Varying a minibinder against a Clostridium endonuclease

The binder covered a surface of a Clostridium endonuclease where the edge of a beta sheet lay beside a helix. The edge strand offered backbone hydrogen bonds, while the helix and the loop after it presented aromatic and aliphatic side chains.

Target sequence: MGKQRPKFNSFTKSAHTPEKTVNYETYIKELYVSNRLPMLEGYIKVEIMAFYKIPKSTSNKKRQQMLHNELRPDKKPDLDNIAKVICDSLNSIAYSDDKQIVSLSINKFYSEQPRVILKLNQI

Starting minibinder, 81 residues: SEEERIKERLSQAFMDLARLYFKLAKEGASERILRRIRKRLGYLMRQLDKRGIVILVFPLFEDVGNPRIRKTHNDIEAYVD

The predicted pose of the binder on its target:
């Protein structure tokens, strides 16, 4: 059993796919808890790197430009939505209240391995 | 402060190396090479953790439910802990 309060709260934040949003938020919560990551106190800085899939049909020239950050994603999902979902997901898990987040940066890049890298630290 | 500079350098090194890892994995680098990078990522994660910095890697929203992406993410987490 977890060392902290139950992490699974029912909520819906996205206008498009409420069930998919809840599943994503639950996944992030479970990953944080299962890795025994700490609850942070005080002022928190959040950095998010979103790595988007390079389409399979992309030319080799364009693919190299993407891998070298000469071309950046100009497509959905929108960065502000990503940030909101991630930060909301970690309420009462990584911090008591996301009001503690006093610095937030998020950037999008292309990658052959789409993923999110999330960094949290007290400041 | 010097502590903040150290945190920034470690964070940047981790982010750069993670990007390199995923690039090489897709290009078909050998498991031996990828394992070496995962060990270095693990070292950087421990250095960051000692300084109160949490790093978590997971799929982009549209990719949740893709077994290949989840498995890759879990593999990285296993080696950085």
């Amino acid at each position: 059993m977890g060392k902290q309060r139950p992490k699974f709260n029912s909520f819906t934040k996205s206008a498009h796919t409420p069930e998919k949003t809840v599943n994503y938020e639950t996944y992030i919560k479970e990953l944080y808890v299962s890795n025994r990551l700490p609850m942070l106190e005080g002022y928190i800085k959040v950095e998010i790197m979103a790595f988007y899939k390079i389409p399979k049909s992309t030319s080799n020239k364009k693919r190299q430009q993407m891998l070298h950050n000469e071309l950046r994603p100009d497509k959905k999902p929108d960065l502000d939505n990503i940030a909101k979902v991630i930060c909301d997901s970690l309420n009462s898990i990584a911090y008591s209240d996301d009001k503690q987040i006093v610095s937030l940066s998020i950037n999008k890049f292309y990658s052959e391995q789409p993923r999110v890298i999330l960094k949290l630290n007290q400041i | 402060s010097e502590e903040e500079r150290i945190k920034e350098r470690l964070s940047q090194a981790f982010m750069d190396l993670a990007r390199l890892y995923f690039k090489l994995a897709k290009e078909g680098a050998s498991e031996r090479i990828l394992r070496r990078i995962r060990k270095r990522l693990g070292y950087l994660m421990r250095q960051l953790d000692k300084r109160g910095i949490v790093i978590l890697v997971f799929p982009l929203f549209e990719d949740v439910g893709n077994p290949r992406i989840r498995k890759t993410h879990n593999d990285i987490e296993a080696y950085v802990d």

In the starting design, binder Val54, Leu56 and Phe58 paired through their backbones with target Leu120, Leu118 and Val116, extending the sheet. Their side chains reached the target helix, and the binder's first helix lay against target Arg115, Ile117 and Lys119. Each step was compared with the baseline, meaning the best design up to that point. All structures and effects on binding were computed, and none was tested experimentally.

The first step combined K7Y in the binder's first helix with H73W in its third, and predicted affinity fell. Lys7 had only grazed target Gln122, while His73 had rested against target Leu31. The variant could not be placed reliably on the target, so its contacts were unknown. A bulky tryptophan may have been hard to fit, but the loss could not be assigned to either substitution. Both were dropped.

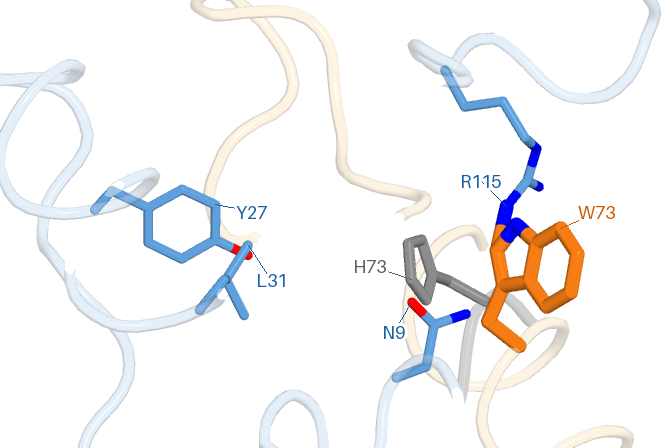
H73W, with the old side chain in gray, the new one in orange, and target residues including Tyr27 and Leu31 in blue. In every panel, a dashed line is a polar contact in that particular model; the discussion ignores those that don't recur across predictions.

I53V, in the binder's strand, left predicted affinity about the same. Valine lay against target Lys119 and Asn121 just as isoleucine had, and binder Val54 added contact with target Leu120. Isoleucine and valine are both beta-branched and suit a strand, and the extra methyl group appeared dispensable. The baseline stayed as it was.

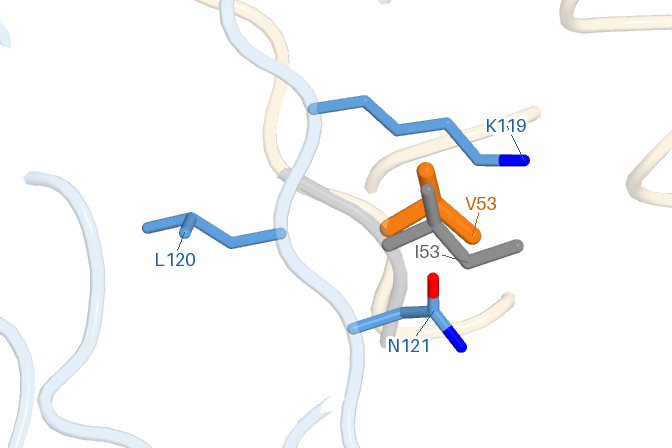
I53V beside target Lys119, Leu120 and Asn121.

E8D shortened an acidic side chain in the binder's first helix and scored level with the baseline. Neither glutamate nor aspartate made a lasting contact with the target, so there was probably little to gain or lose. Glu8 was retained.

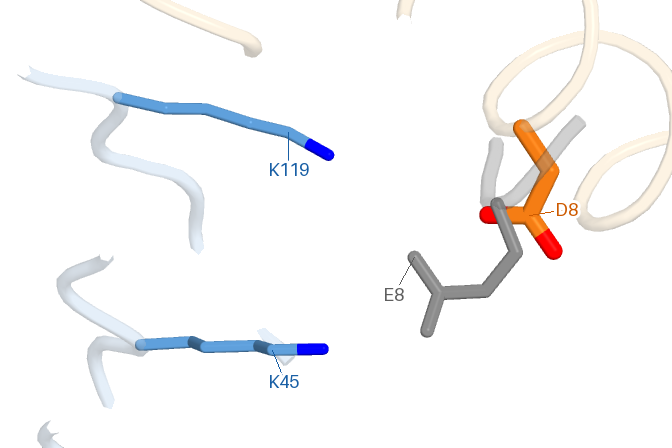
E8D with target Lys45 and Lys119.

With V64W, in the loop after the binder's strand, no real change in affinity was predicted. Valine had touched target Tyr24, and the larger indole ring also reached target Asn23 and Tyr27. Covering more surface did not by itself improve the design, and the substitution was set aside.

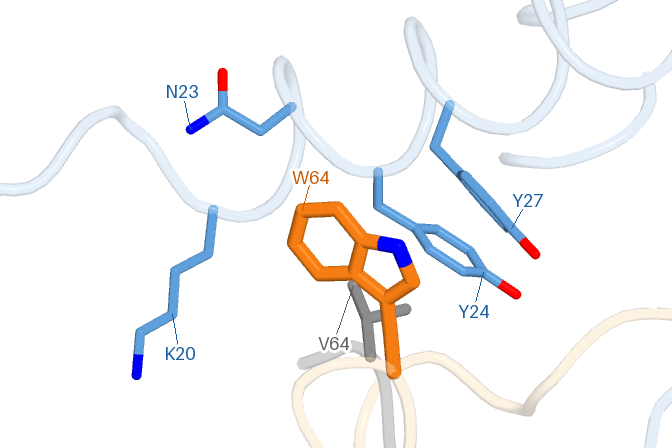
V64W near target Asn23, Tyr24 and Tyr27.

The next step paired F22L in the binder's first helix with V54I in its strand, and predicted affinity held steady. Leu22 preserved the phenylalanine's contacts with target Gln113 and Arg115. Ile54 kept the backbone bond to target Leu120 and the packing against target Tyr32, Leu37 and Pro38, while extending to Leu40. These conservative exchanges seemed tolerated together, but the pair was not adopted.

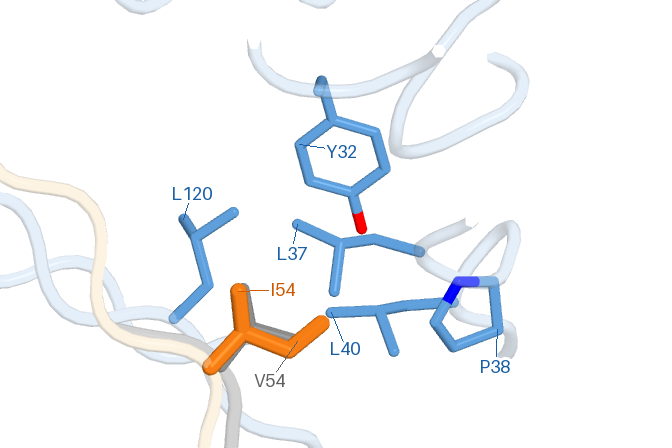
V54I among target Tyr32, Leu37, Pro38, Leu40 and Leu120.

K26R, also in the binder's first helix, was expected to make little difference to affinity. Lysine had lain against target Glu112, and arginine kept that contact while reaching target Leu67. Both carry a positive charge on a long side chain, which may explain their similar behavior. The starting design remained the baseline.

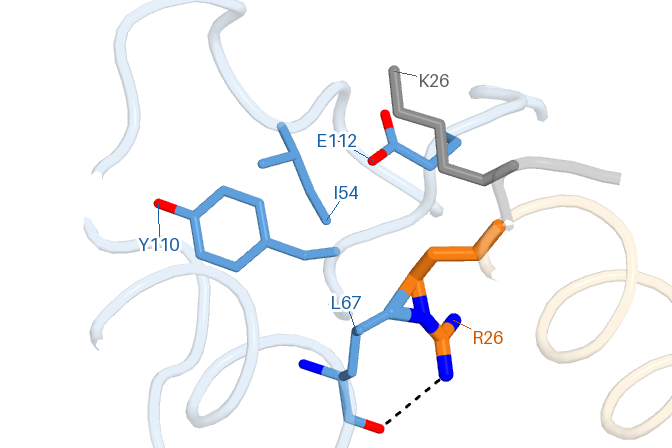
K26R with target Leu67, Tyr110 and Glu112, the old binder overlaid on the new pose.

D49I, in the binder's second helix, produced a large predicted gain. Aspartate had made no stable contact, whereas isoleucine settled against target Pro38. A carboxylate is costly to remove from water, so a hydrocarbon side chain plausibly suited this nonpolar loop much better. The whole binder also shifted. Its Met45 met target Leu37, and its Gly52 formed a backbone hydrogen bond with target Gln122, lengthening the strand pairing.

The shift had apparent costs as well. Binder Met15 left target Met49 and Lys119, binder Phe22 left target Gln113, and binder Arg19 approached the like charge of target Arg115. The benefit may therefore have reflected the balance of a rearranged interface as well as the local contact. D49I was carried into the new baseline.

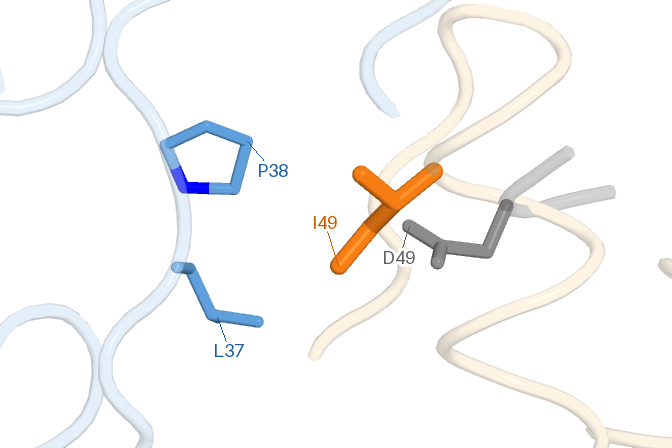
D49I beside target Leu37 and Pro38.

F58R placed a charge in the binder's strand and scored below this baseline. The phenyl ring had sat among target Tyr24, Ile28, Leu31, Ile86, Val116 and Leu118. Arginine kept the backbone bond to Val116 and hydrogen-bonded to target Tyr27, but packed only against Tyr27 and Leu31. Binder Val54, Leu60 and Phe61 also lost contacts, although Val57 gained one. The hydrophobic pocket was probably a poor setting for a charged group, and the substitution was rejected.

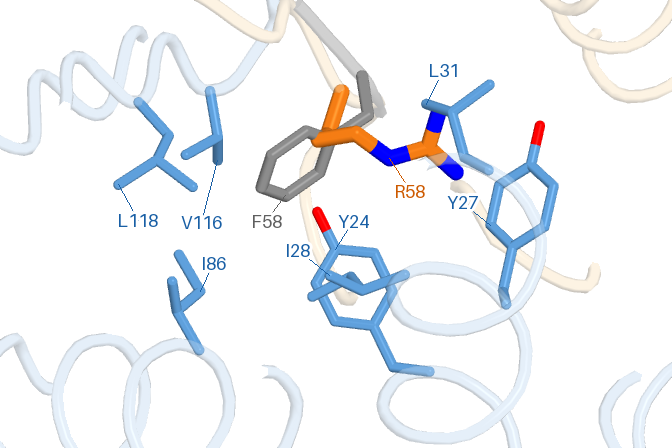
F58R with target Tyr24, Tyr27, Ile28, Leu31, Ile86, Val116 and Leu118.

F22L in the binder's first helix was then combined with F58A in its strand, and predicted affinity rose. Phe22 had no persistent contact in the baseline, whereas Leu22 lay against target Arg115. Nearby, binder Arg19 packed against Arg115 too, and binder Lys23 gained packing and a backbone hydrogen bond with target Gln113. Ala58 kept the backbone bond to target Val116 but gave up all the ring's packing. Binder Val57 also parted from Arg115, and binder Asp75 lost its hydrogen bond to target Tyr27.

One reading was that smaller side chains let the first helix settle more favorably, with alanine avoiding the charge that arginine had brought to position 58. F22L had been neutral earlier, but with another partner and another baseline, so neither substitution could take the credit alone. Both were carried forward.

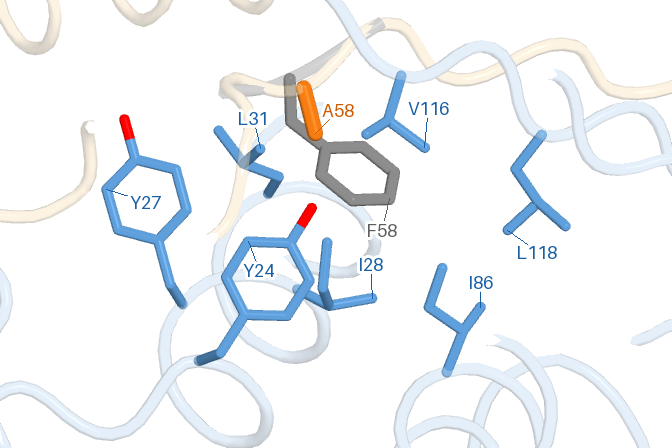
F58A with target Tyr24, Ile28, Leu31, Ile86, Val116 and Leu118.

N74Y, in the binder's third helix, brought neither a predicted gain nor a loss. Asparagine had hydrogen-bonded to target Tyr27, which the new tyrosine only brushed. Binder Arg70 and Glu77 lost contacts along the target helix, while binder Asp75 regained its bond to Tyr27 and binder Phe61 reached target His16. These changes may have offset each other. Asn74 stayed.

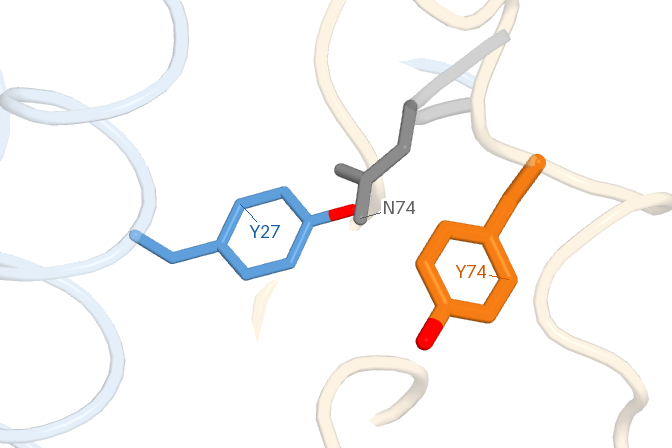
N74Y beside target Tyr27, the old binder overlaid on the new pose.

F61P, in the loop after the binder's strand, was expected to enhance affinity. Proline rested against target Tyr24, as phenylalanine had. Binder Arg70 gained contact with target Val22, and binder Val57 traded target Ile117 for Arg115. Binder Met45 left target Leu37, and binder Glu77 lost a backbone hydrogen bond with target Asn35. This mixed exchange did not clearly explain the gain. Proline restricts backbone rotation, so it may have held the loop in a suitable shape. F61P joined the baseline.

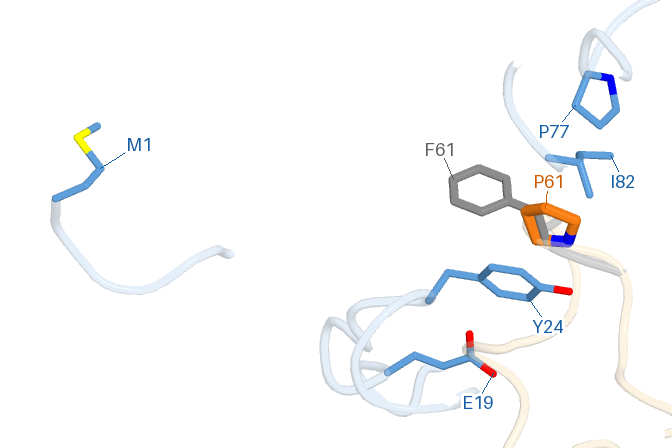
F61P with target Glu19, Tyr24, Pro77 and Ile82.

At the binder's C-terminus, D81L scored about even with the new baseline. Aspartate had scarcely reached target Arg36, whereas leucine packed against it. Binder Val57 and Leu60 also picked up target Ile117 and Tyr52, respectively. Chain ends are often mobile, which may have limited the value of packing there, and Asp81 was kept.

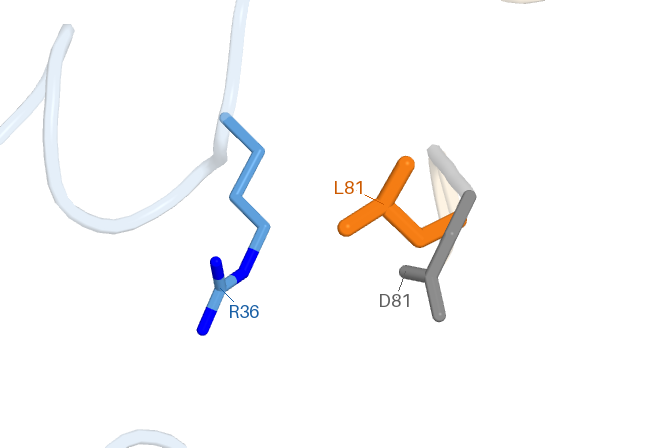
D81L beside target Arg36.

Predicted affinity was essentially unchanged by L22V in the binder's first helix. The shorter side chain touched target Gln113 in place of Arg115. Elsewhere, binder Ala78 gained a backbone hydrogen bond with target Asn35, and binder Leu60 lost target Pro114. The position appeared to accept either aliphatic residue, and leucine remained.

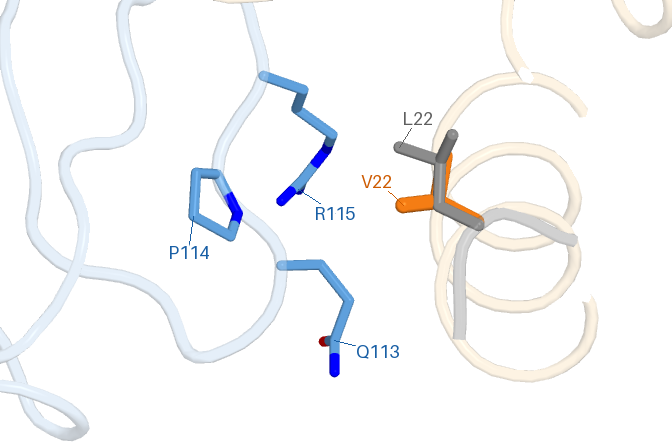
L22V near target Gln113, Pro114 and Arg115.

V57M, in the binder's strand, was predicted to be neutral. Methionine kept valine's contact with target Arg115 and extended to target Ile117. Any benefit from that reach may have been balanced by methionine's greater flexibility and weaker preference for strands. The baseline kept Val57.

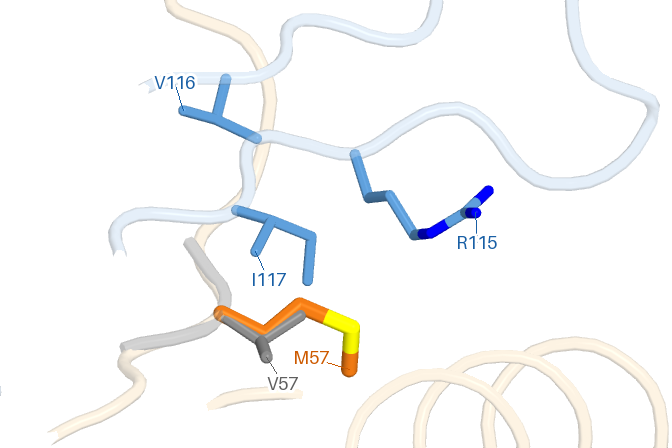
V57M alongside target Arg115, Val116 and Ile117.

L60D introduced an acid into the loop after the binder's strand, and predicted affinity hardly moved. Leucine had contacted target Phe51, Pro114 and Val116, of which aspartate retained only Pro114, while binder Leu22 added target Gln113. The contacts did not explain why losing hydrophobic packing cost so little. The substitution was not taken forward.

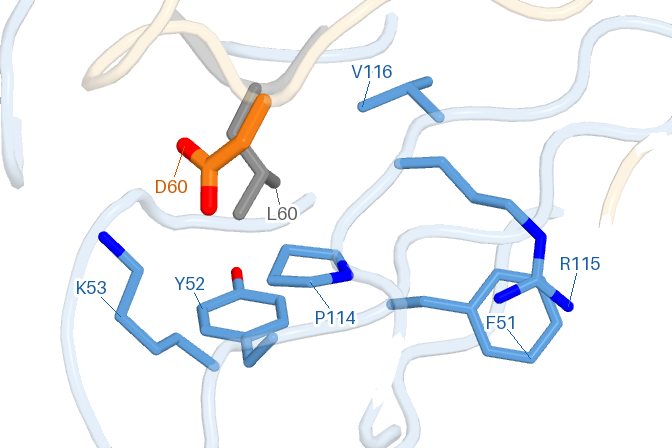
L60D with target Phe51, Tyr52, Lys53, Pro114 and Val116.

E8D was tried again in the binder's first helix, now on the updated baseline, and once more scored level. This time Glu8 had a salt bridge with target Lys119, which the shorter aspartate failed to make. The ion pair apparently contributed little, as is common where water competes for charged groups. Glutamate stayed.

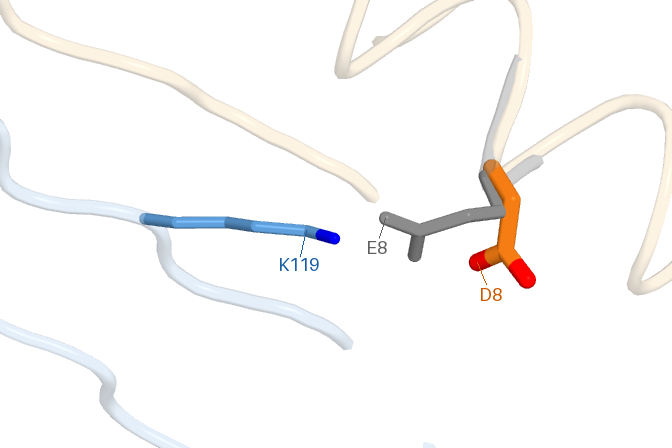
E8D beside target Lys119.

Together, G52L just before the binder's strand and E77Q in its third helix had no appreciable predicted effect. Leu52 kept glycine's backbone bond with target Gln122 and added packing against that residue. Gln77 touched target Leu31, whereas glutamate had touched target Asn35, and binder Val54 lost target Leu40. The individual effects could not be separated, and neither substitution was kept.

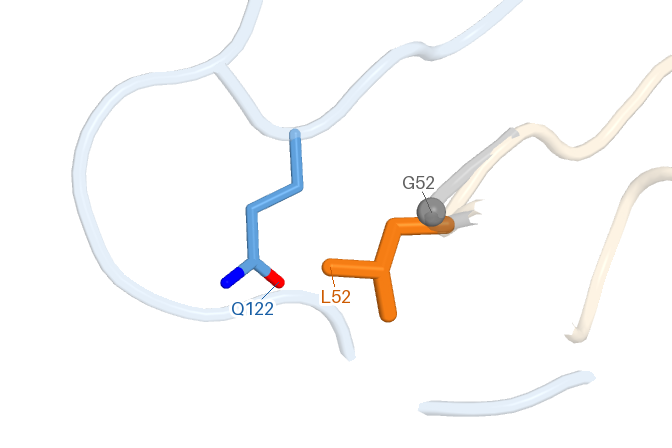
G52L beside target Gln122.

P67D, in the binder's third helix, left predicted affinity where it was. Proline had made only glancing contact with target Glu19, and aspartate made none that persisted. Binder Leu60 lost contact with target Pro114. Position 67 seemed too peripheral for this exchange to matter, and the baseline stood.

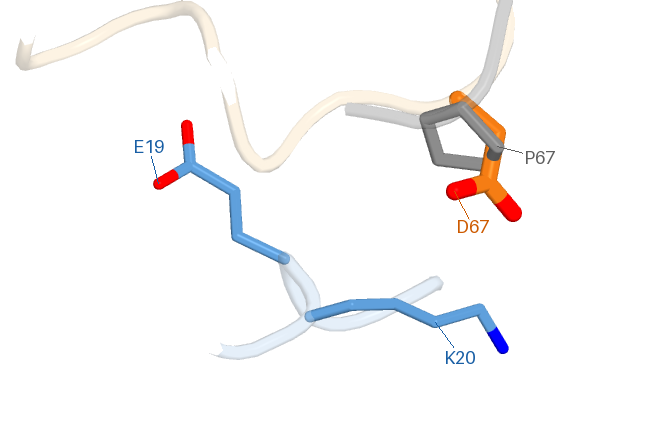
P67D near target Glu19 and Lys20.

The best design overall carried F22L, D49I, F58A and F61P. Its predicted affinity was far above that of the start, and its interface was modeled with confidence.

Final sequence: SEEERIKERLSQAFMDLARLYLKLAKEGASERILRRIRKRLGYLMRQLIKRGIVILVAPLPEDVGNPRIRKTHNDIEAYVD

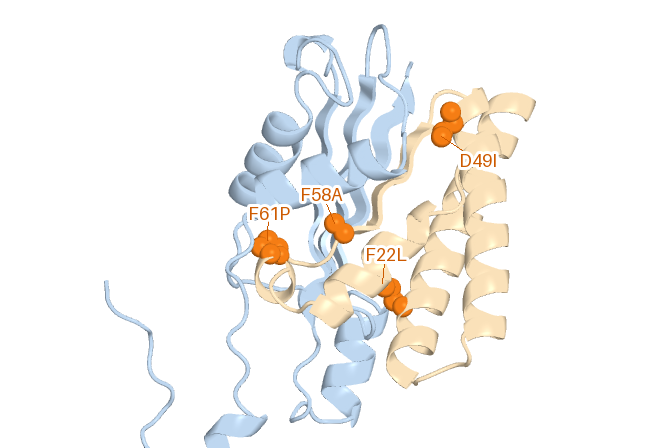
The final complex, with the target in pale blue, the binder in pale orange, and side chains that differ from the start as orange spheres.

For this target, the predictions favored a binder that extended the sheet, with the backbones of binder residues 52, 54, 56 and 58 paired to target Gln122, Leu120, Leu118 and Val116. Nonpolar side chains at binder positions 54 and 56 covered the region around target Leu31, Tyr32 and Leu37. The clearest preference was for a hydrophobic residue, isoleucine, over an acid at binder position 49, opposite target Pro38. Proline was favored at binder position 61, against target Tyr24. So was the combination of leucine at binder position 22, beside target Arg115, with alanine at 58, which suggested that the pocket there did not require a large side chain.

The predictions argued against arginine at binder position 58 and against the pairing of Tyr7 with Trp73. They gave no reason to enlarge binder residues 57 or 64 for extra contact or to make 81 hydrophobic, and they placed little weight on the salt bridge from binder Glu8. What they favored was an intact strand pairing, flanked by nonpolar side chains of modest size where the target was itself nonpolar.